Student: The target is a DUF3253 domain-containing protein from Dothideomycetidae.

Target sequence: MDEGARNTVEEHLRDFLAKREPPKTLCPSEVARALSAEELNSLGHANWRDAMPSIREVAWRLRAEGVCEVMQKGNPVPQNIHLEDITGPIRLRRPT

Starting antibody Fv: VH: EVQLVQSGAEVKKPGASVKVSCKASGYTFTEYYIHWVRQAPGQGLEWIGYIFPGDGESTYRRKFQGRVTMTADTSTSTVYMELSSLRSEDTAVYYCARGPSPSEEDHYFGYWGQGTLVTVSS VL: DVQVTQSPSSLSASVGDRVTITCRSSQSLEDSNYGNDLSWYLHKPGKAPQLLIYEASNRASGVPDRFSGSGSGTDFTLTISSLQPEDFATYYCQQLYRNIYTFGQGTKVEIK

This is the structural model for those sequences.
Amino acid sequence: MDEGARNTVEEHLRDFLAKREPPKTLCPSEVARALSAEELNSLGHANWRDAMPSIREVAWRLRAEGVCEVMQKGNPVPQNIHLEDITGPIRLRRPT
Amino acid sequence: EVQLVQSGAEVKKPGASVKVSCKASGYTFTEYYIHWVRQAPGQGLEWIGYIFPGDGESTYRRKFQGRVTMTADTSTSTVYMELSSLRSEDTAVYYCARGPSPSEEDHYFGYWGQGTLVTVSS
Amino acid sequence: DVQVTQSPSSLSASVGDRVTITCRSSQSLEDSNYGNDLSWYLHKPGKAPQLLIYEASNRASGVPDRFSGSGSGTDFTLTISSLQPEDFATYYCQQLYRNIYTFGQGTKVEIK
């Protein structure tokens, strides 16, 4: 994923985080579904489902920057858990 | 076995509110969306909205915004849909349905409650 | 909001007939990334709706192979290759678009 595509995903993700008041969370798929066809093409994806790995990459970077929390089953994922090690559904939330 | 069991039929007057329950079992309640869909007599299916029981986040179709509230009680694995300011056109069978988990890419309703008839009459 | 229009609104058919129902979305071509987010349901009076097809063409578990779905983008088709007595029902398509779920108006399949 190139830098311009990463910035597009980040803009959408930050917008969702700004609108979603804690303790409420958002699903990464909400971000993917907000992408236009033009934005998906610039990411090299045919549909929003193909963008899901890209959304998770950006979420992990923003988590490392303190911009969001990654949640599983209602709890923050420990900081020592990396993207390649996570399994199962996640939710995203602004830090409290 | 996944089950969604809804509360019984309701008769209401115009202007009142109704609260329909949907008790879930056979899966992890907080990991799946619950949707509400209704069918008025002689009409097709109409999507109302959904709730994610894990955090209470909900989304409603615009025409219901301001009149519908969905809540979840994780201790009883039960979702509630409350519709206020009832009108005669709100007479319908109301269904809850389990949607996908947030990480799943499929967006279909494989499991449905039995339906709850709400009748709004003067 | 996206509108989803089914055709026909009703039809009469006999057991053994091939039945075709179409579903058309009003979504713009610029948003074709939602082209596979369409499902088909069967609904009989007094019963909950039953999922038949998801992601445009995949049969749900336990659905007979006489049911098939096709299409993408804005135009979708449900086909029943040989209508059976239990298939007389109302059929709905449903599209997910930008987190909003929209049902078609339904197609009632009646015995001739």
């Amino acid at each position: 994923m190139d830098e311009g595509a990463r910035n597009t995903v980040e803009e959408h993700l930050r917008d969702f985080l700004a609108k979603r008041e804690p303790p409420k969370t958002l699903c990464p798929s909400e971000v993917a579904r907000a992408l236009s066809a033009e934005e998906l093409n610039s990411l090299g994806h045919a549909n929003w489902r193909d963008a899901m790995p890209s959304i998770r990459e950006v979420a992990w970077r923003l988590r490392a920057e303190g911009v969001c929390e990654v949640m599983q089953k209602g709890n923050p994922v420990p900081q020592n858990i990396h993207l390649e090690d996570i399994t199962g559904p996640i939710r995203l939330r602004r830090p409290t | 076995e996944v089950q969604l069991v809804q509360s019984g039929a309701e008769v209401k007057k115009p202007g009142a509110s109704v609260k329909v329950s949907c008790k879930a079992s056979g899966y992890t309640f907080t990991e799946y969306y619950i949707h509400w869909v209704r069918q008025a007599p002689g009409q097709g299916l109409e999507w109302i909205g959904y709730i994610f029981p894990g955090d209470g986040e909900s989304t409603y179709r615009r025409k219901f915004q301001g009149r519908v509230t969905m809540t979840a009680d994780t201790s009883t694995s039960t979702v509630y849909m409350e519709l206020s300011s009832l009108r005669s056109e709100d007479t319908a069978v109301y269904y809850c349905a389990r949607g996908p988990s947030p990480s799943e890419e499929d967006h279909y309703f494989g499991y449905w409650g039995q339906g709850t008839l709400v009748t709004v009459s003067s | 909001d996206v509108q989803v229009t089914q055709s026909p609104s009703s039809l009469s058919a006999s057991v053994g007939d091939r039945v075709t129902i179409t579903c058309r979305s009003s979504q713009s071509l610029e948003d074709s990334n939602y082209g596979n987010d369409l499902s088909w349901y069967l609904h009989k009076p007094g019963k909950a709706p039953q999922l038949l097809i998801y992601e445009a063409s995949n049969r749900a578990s336990g659905v007979p192979d006489r049911f098939s779905g096709s299409g993408s983008g804005t135009d979708f088709t449900l086909t029943i290759s040989s209508l059976q007595p239990e298939d007389f029902a109302t059929y709905y398509c449903q599209q997910l678009y930008r987190n909003i779920y929209t049902f078609g108006q339904g197609t009632k399949v009646e015995i001739k």

Tutor: All structures and outcomes here are computed predictions, with no experiment behind them.

Student: Numbering each chain sequentially, with H: for heavy, L: for light and no prefix for the target, the first step is H:E57->D. What comes of shortening this glutamate, which forms a salt bridge with R20?

Tutor: It scores below the starting design, which remains our reference, the best so far. The variant has no reliable placement, so the cause is unclear, but keeping the charge is not enough.

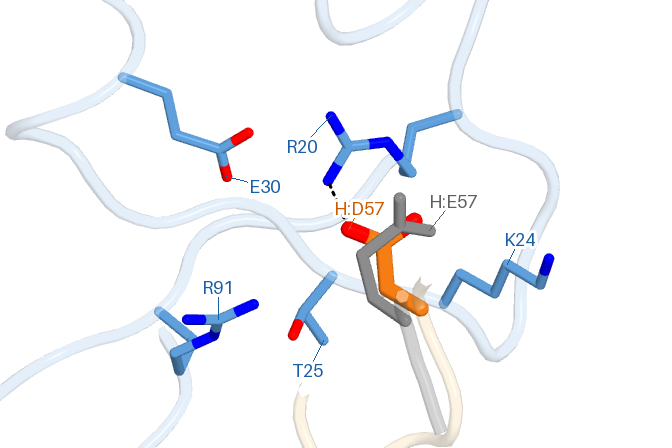
H:E57->D near R20 and E30, with the old side chain gray, the new one orange and target residues blue. These views use one predicted model apiece and draw its polar contacts as dashes; the discussion ignores those that don't recur across predictions.

Student: What about H:E31->W, H:S101->L and L:D37->V together? The first two positions graze K73 and P89, respectively, while L:D37 hydrogen-bonds to W48 and pairs with R49.

Tutor: The calculation strongly disfavors them and settles on no clear complex. Valine cannot make the aspartate's polar bonds, a plausible cost, though any of the three mutations could contribute.

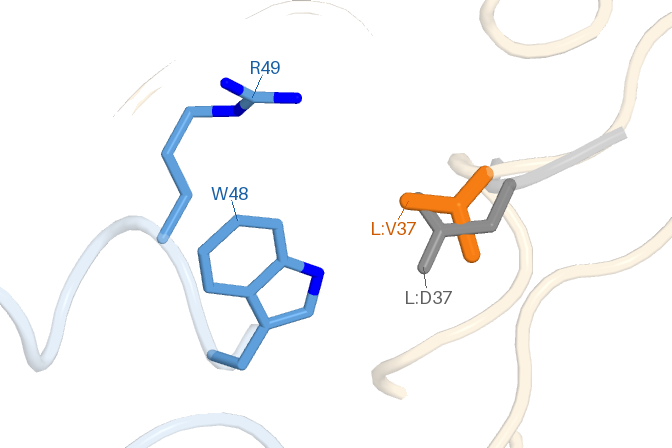
L:D37->V beside W48 and R49.

Student: H:D55 rests against K24 and T25, hydrogen-bonds to T25's backbone and side chain, and forms a salt bridge with R91. How does H:D55->E fare?

Tutor: The predicted effect is negative. The geometry is uncertain, but an extra methylene may push the carboxylate out of line with T25.

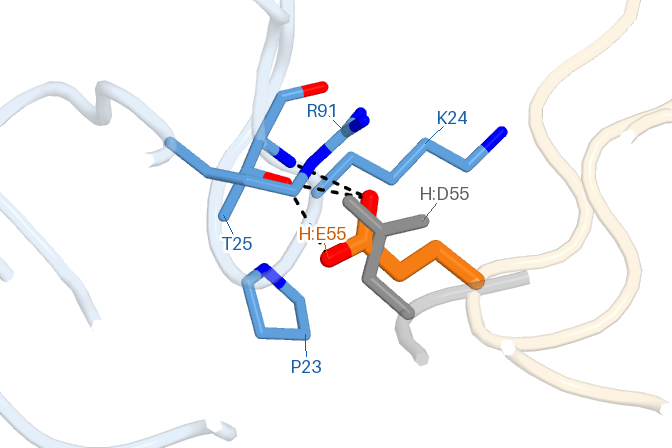
H:D55->E with K24, T25 and R91.

Student: Another step combines H:E105->Y, L:D37->W and L:R98->N. H:E105 touches R49 and makes a backbone hydrogen bond to it, L:D37 holds W48 and R49, and L:R98 brushes R33, A34 and S36.

Tutor: This scores far below the reference, without a dependable structure. Losing L:D37 is again a suspect, although its effect is not isolated.

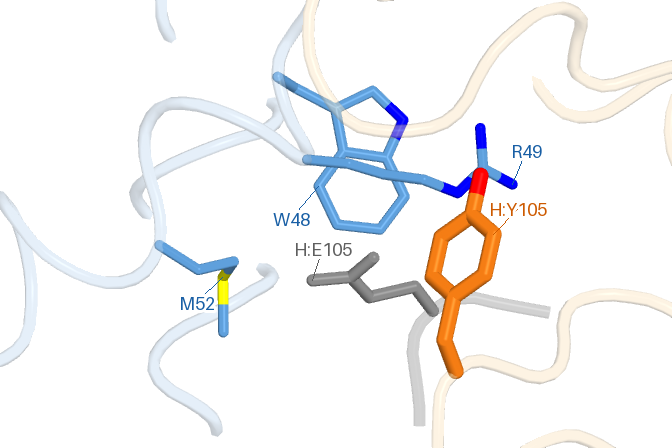
H:E105->Y overlaid on the earlier design's pose, near W48, R49 and M52.

Student: And H:D55->S, putting a small hydroxyl where the acid meets T25 and R91?

Tutor: The predicted effect is large and negative. No trustworthy arrangement emerges, but serine probably lacks the reach and charge to replace the carboxylate.

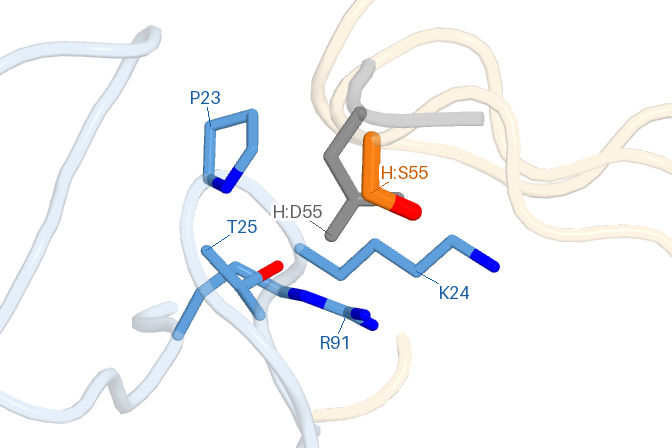
H:D55->S beside K24, T25 and R91.

Student: Consider H:E105->R, L:Y34->F and L:N36->Y. H:E105 lies against R49, L:Y34 contacts R33 and W48 and hydrogen-bonds to R33's backbone, and L:N36 has no consistent partner.

Tutor: The set is heavily disfavored, and its contacts are unresolved. Arginine beside R49 could be repelled, and phenylalanine lacks tyrosine's hydroxyl, but the mutations cannot be judged separately.

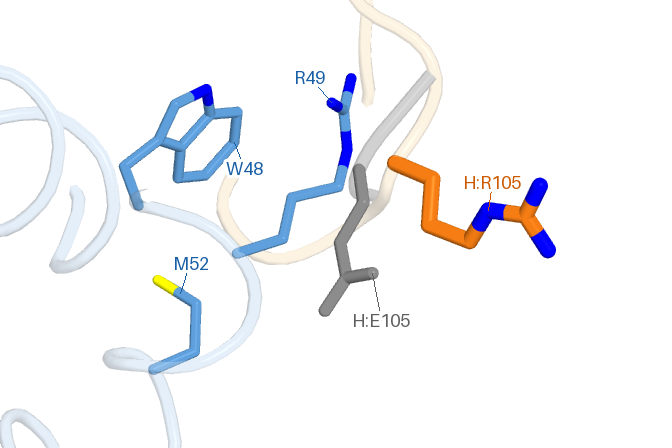
H:E105->R with W48, R49 and M52.

Student: H:Y33 hydrogen-bonds to R91, and L:N33 leans on L40. What happens with H:Y33->L and L:N33->R?

Tutor: The pair scores below the reference and cannot be placed with confidence. Leucine's inability to make that hydrogen bond may matter, as may a long, charged side chain beside L40.

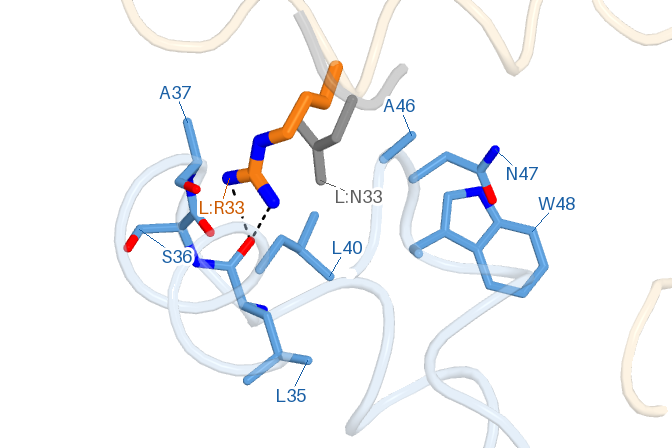
L:N33->R near L40, A46 and W48.

Student: What of H:E57->A, which removes the acid paired with R20?

Tutor: It is strongly favored by the calculation and becomes the reference. Alanine still touches R20, H:T59 now hydrogen-bonds to that arginine, and H:Y50 gains packing and a hydrogen bond with E30. Since aspartate scores poorly here, I infer that a small, uncharged residue lets this part of CDR-H2 settle near the acidic E30. A modelled salt bridge can be worth less than the contacts that replace it.

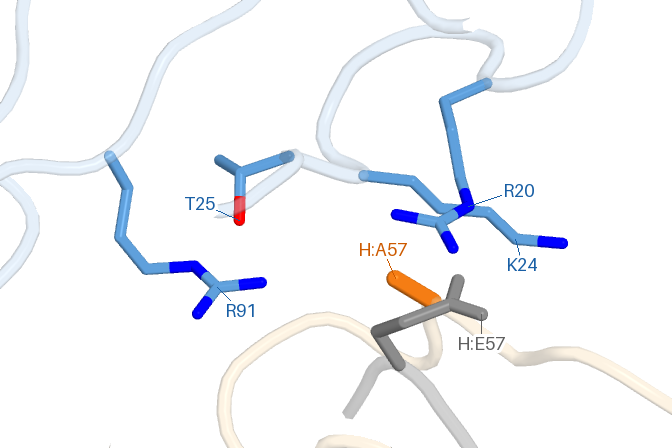
H:E57->A with R20, K24, T25 and R91.

Student: On that background, H:D55 still contacts K24 and hydrogen-bonds to T25. How does H:D55->W compare?

Tutor: It scores far lower, with no well-defined pose. A bulky indole presumably cannot reproduce the compact carboxylate's bonds to T25. Glutamate, serine and tryptophan together suggest that both size and chemistry matter here.

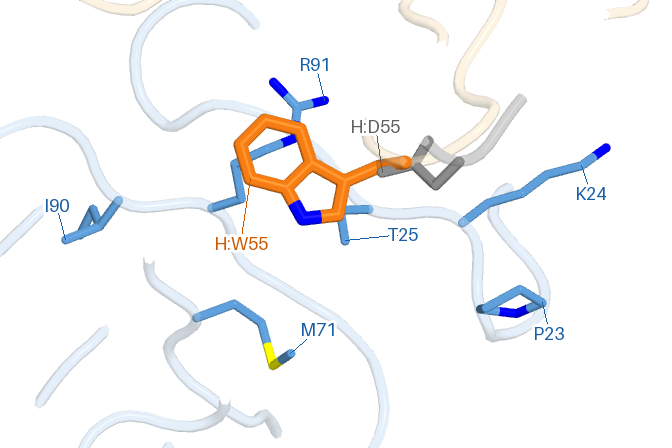
H:D55->W overlaid on the earlier design's pose, near K24, T25 and R91.

Student: Next come L:R98->E and L:N99->L in CDR-L3. L:R98 bonds to A34's backbone and touches S36, while L:N99 contacts and hydrogen-bonds to both E30 and R33.

Tutor: The predicted effect is about neutral, so neither is kept. L:E98 still touches S36, and L:L99 nestles against F16, R33 and A34, with a backbone-to-backbone bond to R33. CDR-H3 gains hydrogen bonds but loses packing against C27 and P89, so the gains and losses may cancel.

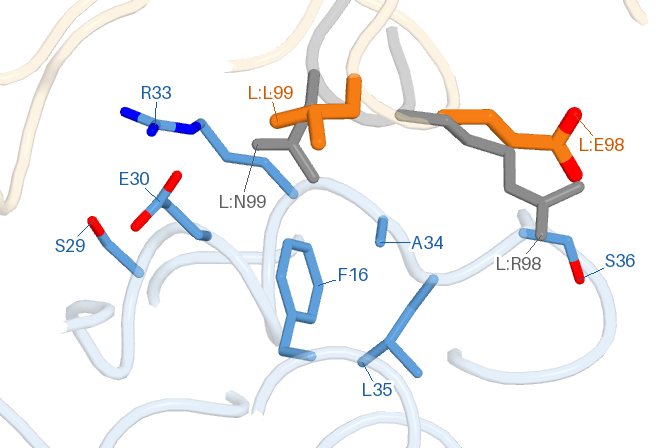
L:N99->L and L:R98->E with F16, E30, R33, A34 and S36.

Student: H:T59->V swaps a hydroxyl for a methyl at the position bonded to R20. What follows?

Tutor: It scores roughly level, and threonine stays. Valine only skims R20 and E30, and H:Y50 and H:A57 lose some packing. The contacts do not explain why this costs so little, but the threonine's hydrogen bond appears dispensable.

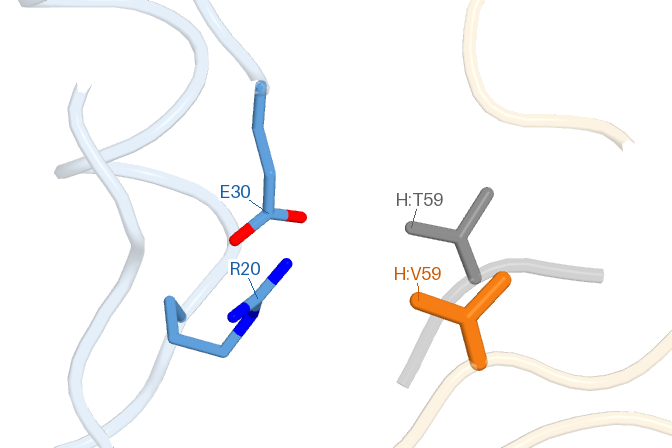
H:T59->V beside R20 and E30.

Student: How about L:D31->E with L:Y101->W? The aspartate just reaches A37, and the tyrosine has no stable target contact.

Tutor: The pair scores above the reference, and both are carried forward. L:E31 has no persistent partner in this model, and L:W101 only grazes R33. Elsewhere, H:E104 gains contact with P89, while H:P102 leaves C27 and L:N99 loses packing with E30. The benefit may be indirect, as these contacts offer no clear explanation.

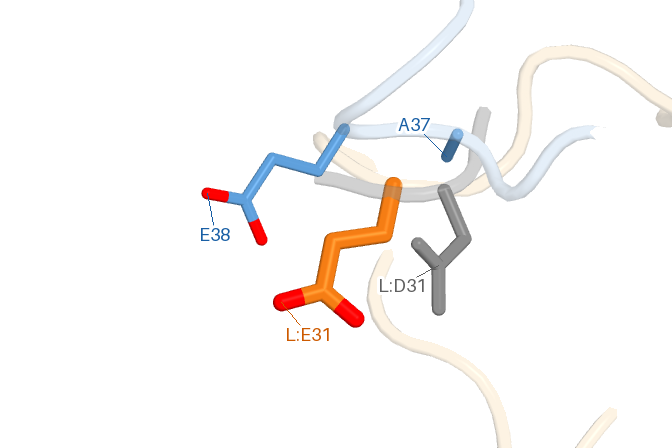
L:D31->E near A37 and E38.

Student: H:G54 makes no lasting contact with the target. What does H:G54->L do?

Tutor: The calculation is essentially indifferent, so glycine remains. Leucine lightly brushes K73 and G74, probably burying too little surface to matter.

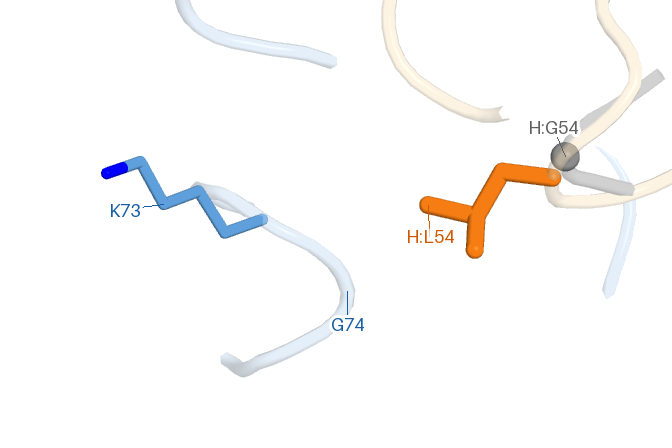
H:G54->L beside K73 and G74.

Student: Take H:H107->T, L:Y34->M and L:R98->K. In the reference, H:H107 hydrogen-bonds to R49. L:Y34 bonds to the backbones of R33 and L35 and lies against L40 and W48, while L:R98 bonds to A34's backbone and touches S36.

Tutor: The predicted effect is positive, and all three join the reference. Threonine and lysine make only glancing contacts, while methionine lies along S36, A37 and L40. H:D55 regains its salt bridge with R91, and H:E104 gains packing against P28 and M52. Flexible methionine may suit this largely nonpolar patch, and slimmer side chains may let neighboring loops sit closer, but no single mutation can take the credit.

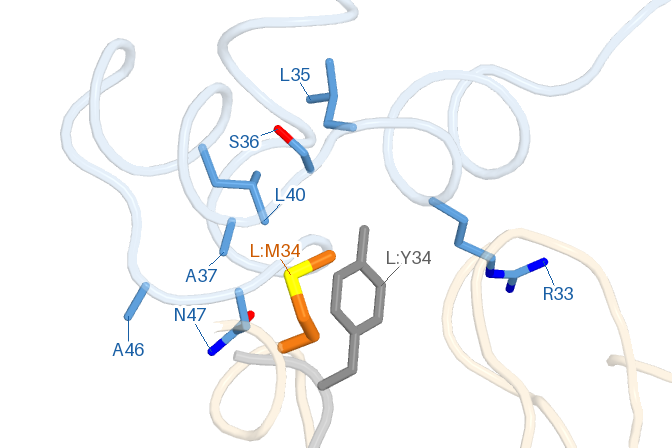
L:Y34->M with R33, S36, A37 and L40.

Student: H:F52 lies against R91. What is the effect of H:F52->R?

Tutor: It is disfavored, so phenylalanine stays. The arginine hydrogen-bonds to T25 and still touches R91, but brings like charges together, and R91 loses its bonds to H:Y33 and H:D55. Repulsion probably outweighs the new contacts.

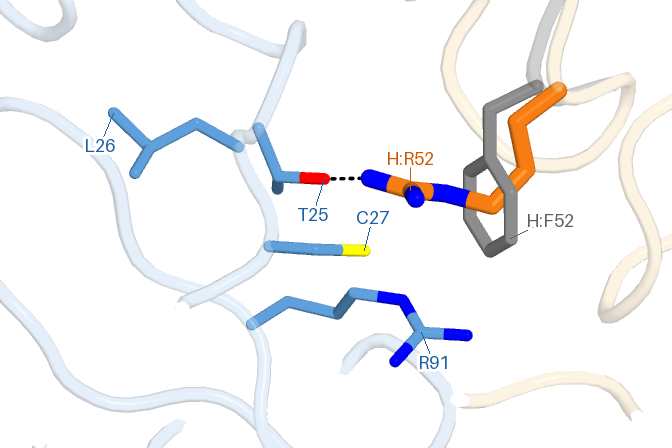
H:F52->R near T25, C27 and R91.

Student: Which design comes out best overall?

Tutor: The one carrying H:E57->A, H:H107->T, L:D31->E, L:Y34->M, L:R98->K and L:Y101->W. It scores far above the start, with a confidently predicted interface.

Its sequence: VH: EVQLVQSGAEVKKPGASVKVSCKASGYTFTEYYIHWVRQAPGQGLEWIGYIFPGDGASTYRRKFQGRVTMTADTSTSTVYMELSSLRSEDTAVYYCARGPSPSEEDTYFGYWGQGTLVTVSS VL: DVQVTQSPSSLSASVGDRVTITCRSSQSLEESNMGNDLSWYLHKPGKAPQLLIYEASNRASGVPDRFSGSGSGTDFTLTISSLQPEDFATYYCQQLYKNIWTFGQGTKVEIK

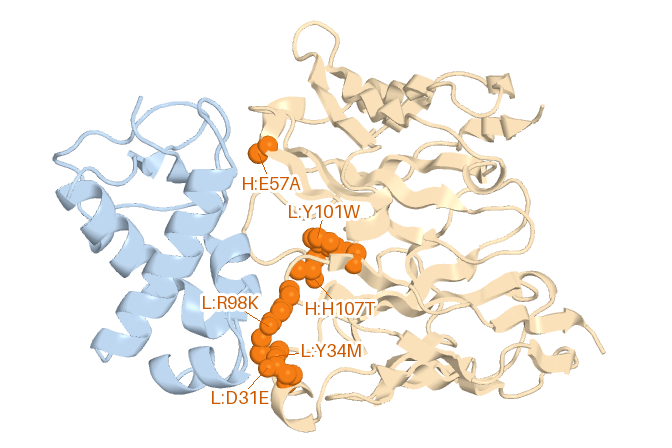
The whole final complex, with the target pale blue, the binder pale orange and side chains that differ from the start as orange spheres.

Student: So what does this target want from a binder?

Tutor: The predictions favor precisely placed acids facing its basic residues. In the final model, H:D55 engages T25 and R91, H:E104 pairs with R56, and H:E105, L:D37 and L:E55 surround R49, with L:D37 also bonding to W48. Of these, only H:D55 is changed on its own, and aspartate beats every replacement tried.

They also favor the aromatics H:Y33 and H:F52 at R91, and a small neutral residue at H:57, with H:Y50 reaching E30. L:M34 covers the patch around L40, while L:L96 and L:N99 rest against R33. H:54 and H:59 appear more tolerant.

The calculations argue against an acid at H:57, a positive charge at H:52 and resizing H:D55. Less certainly, because those mutations come in groups, they discourage replacing the acids around R49 with hydrophobic or basic side chains.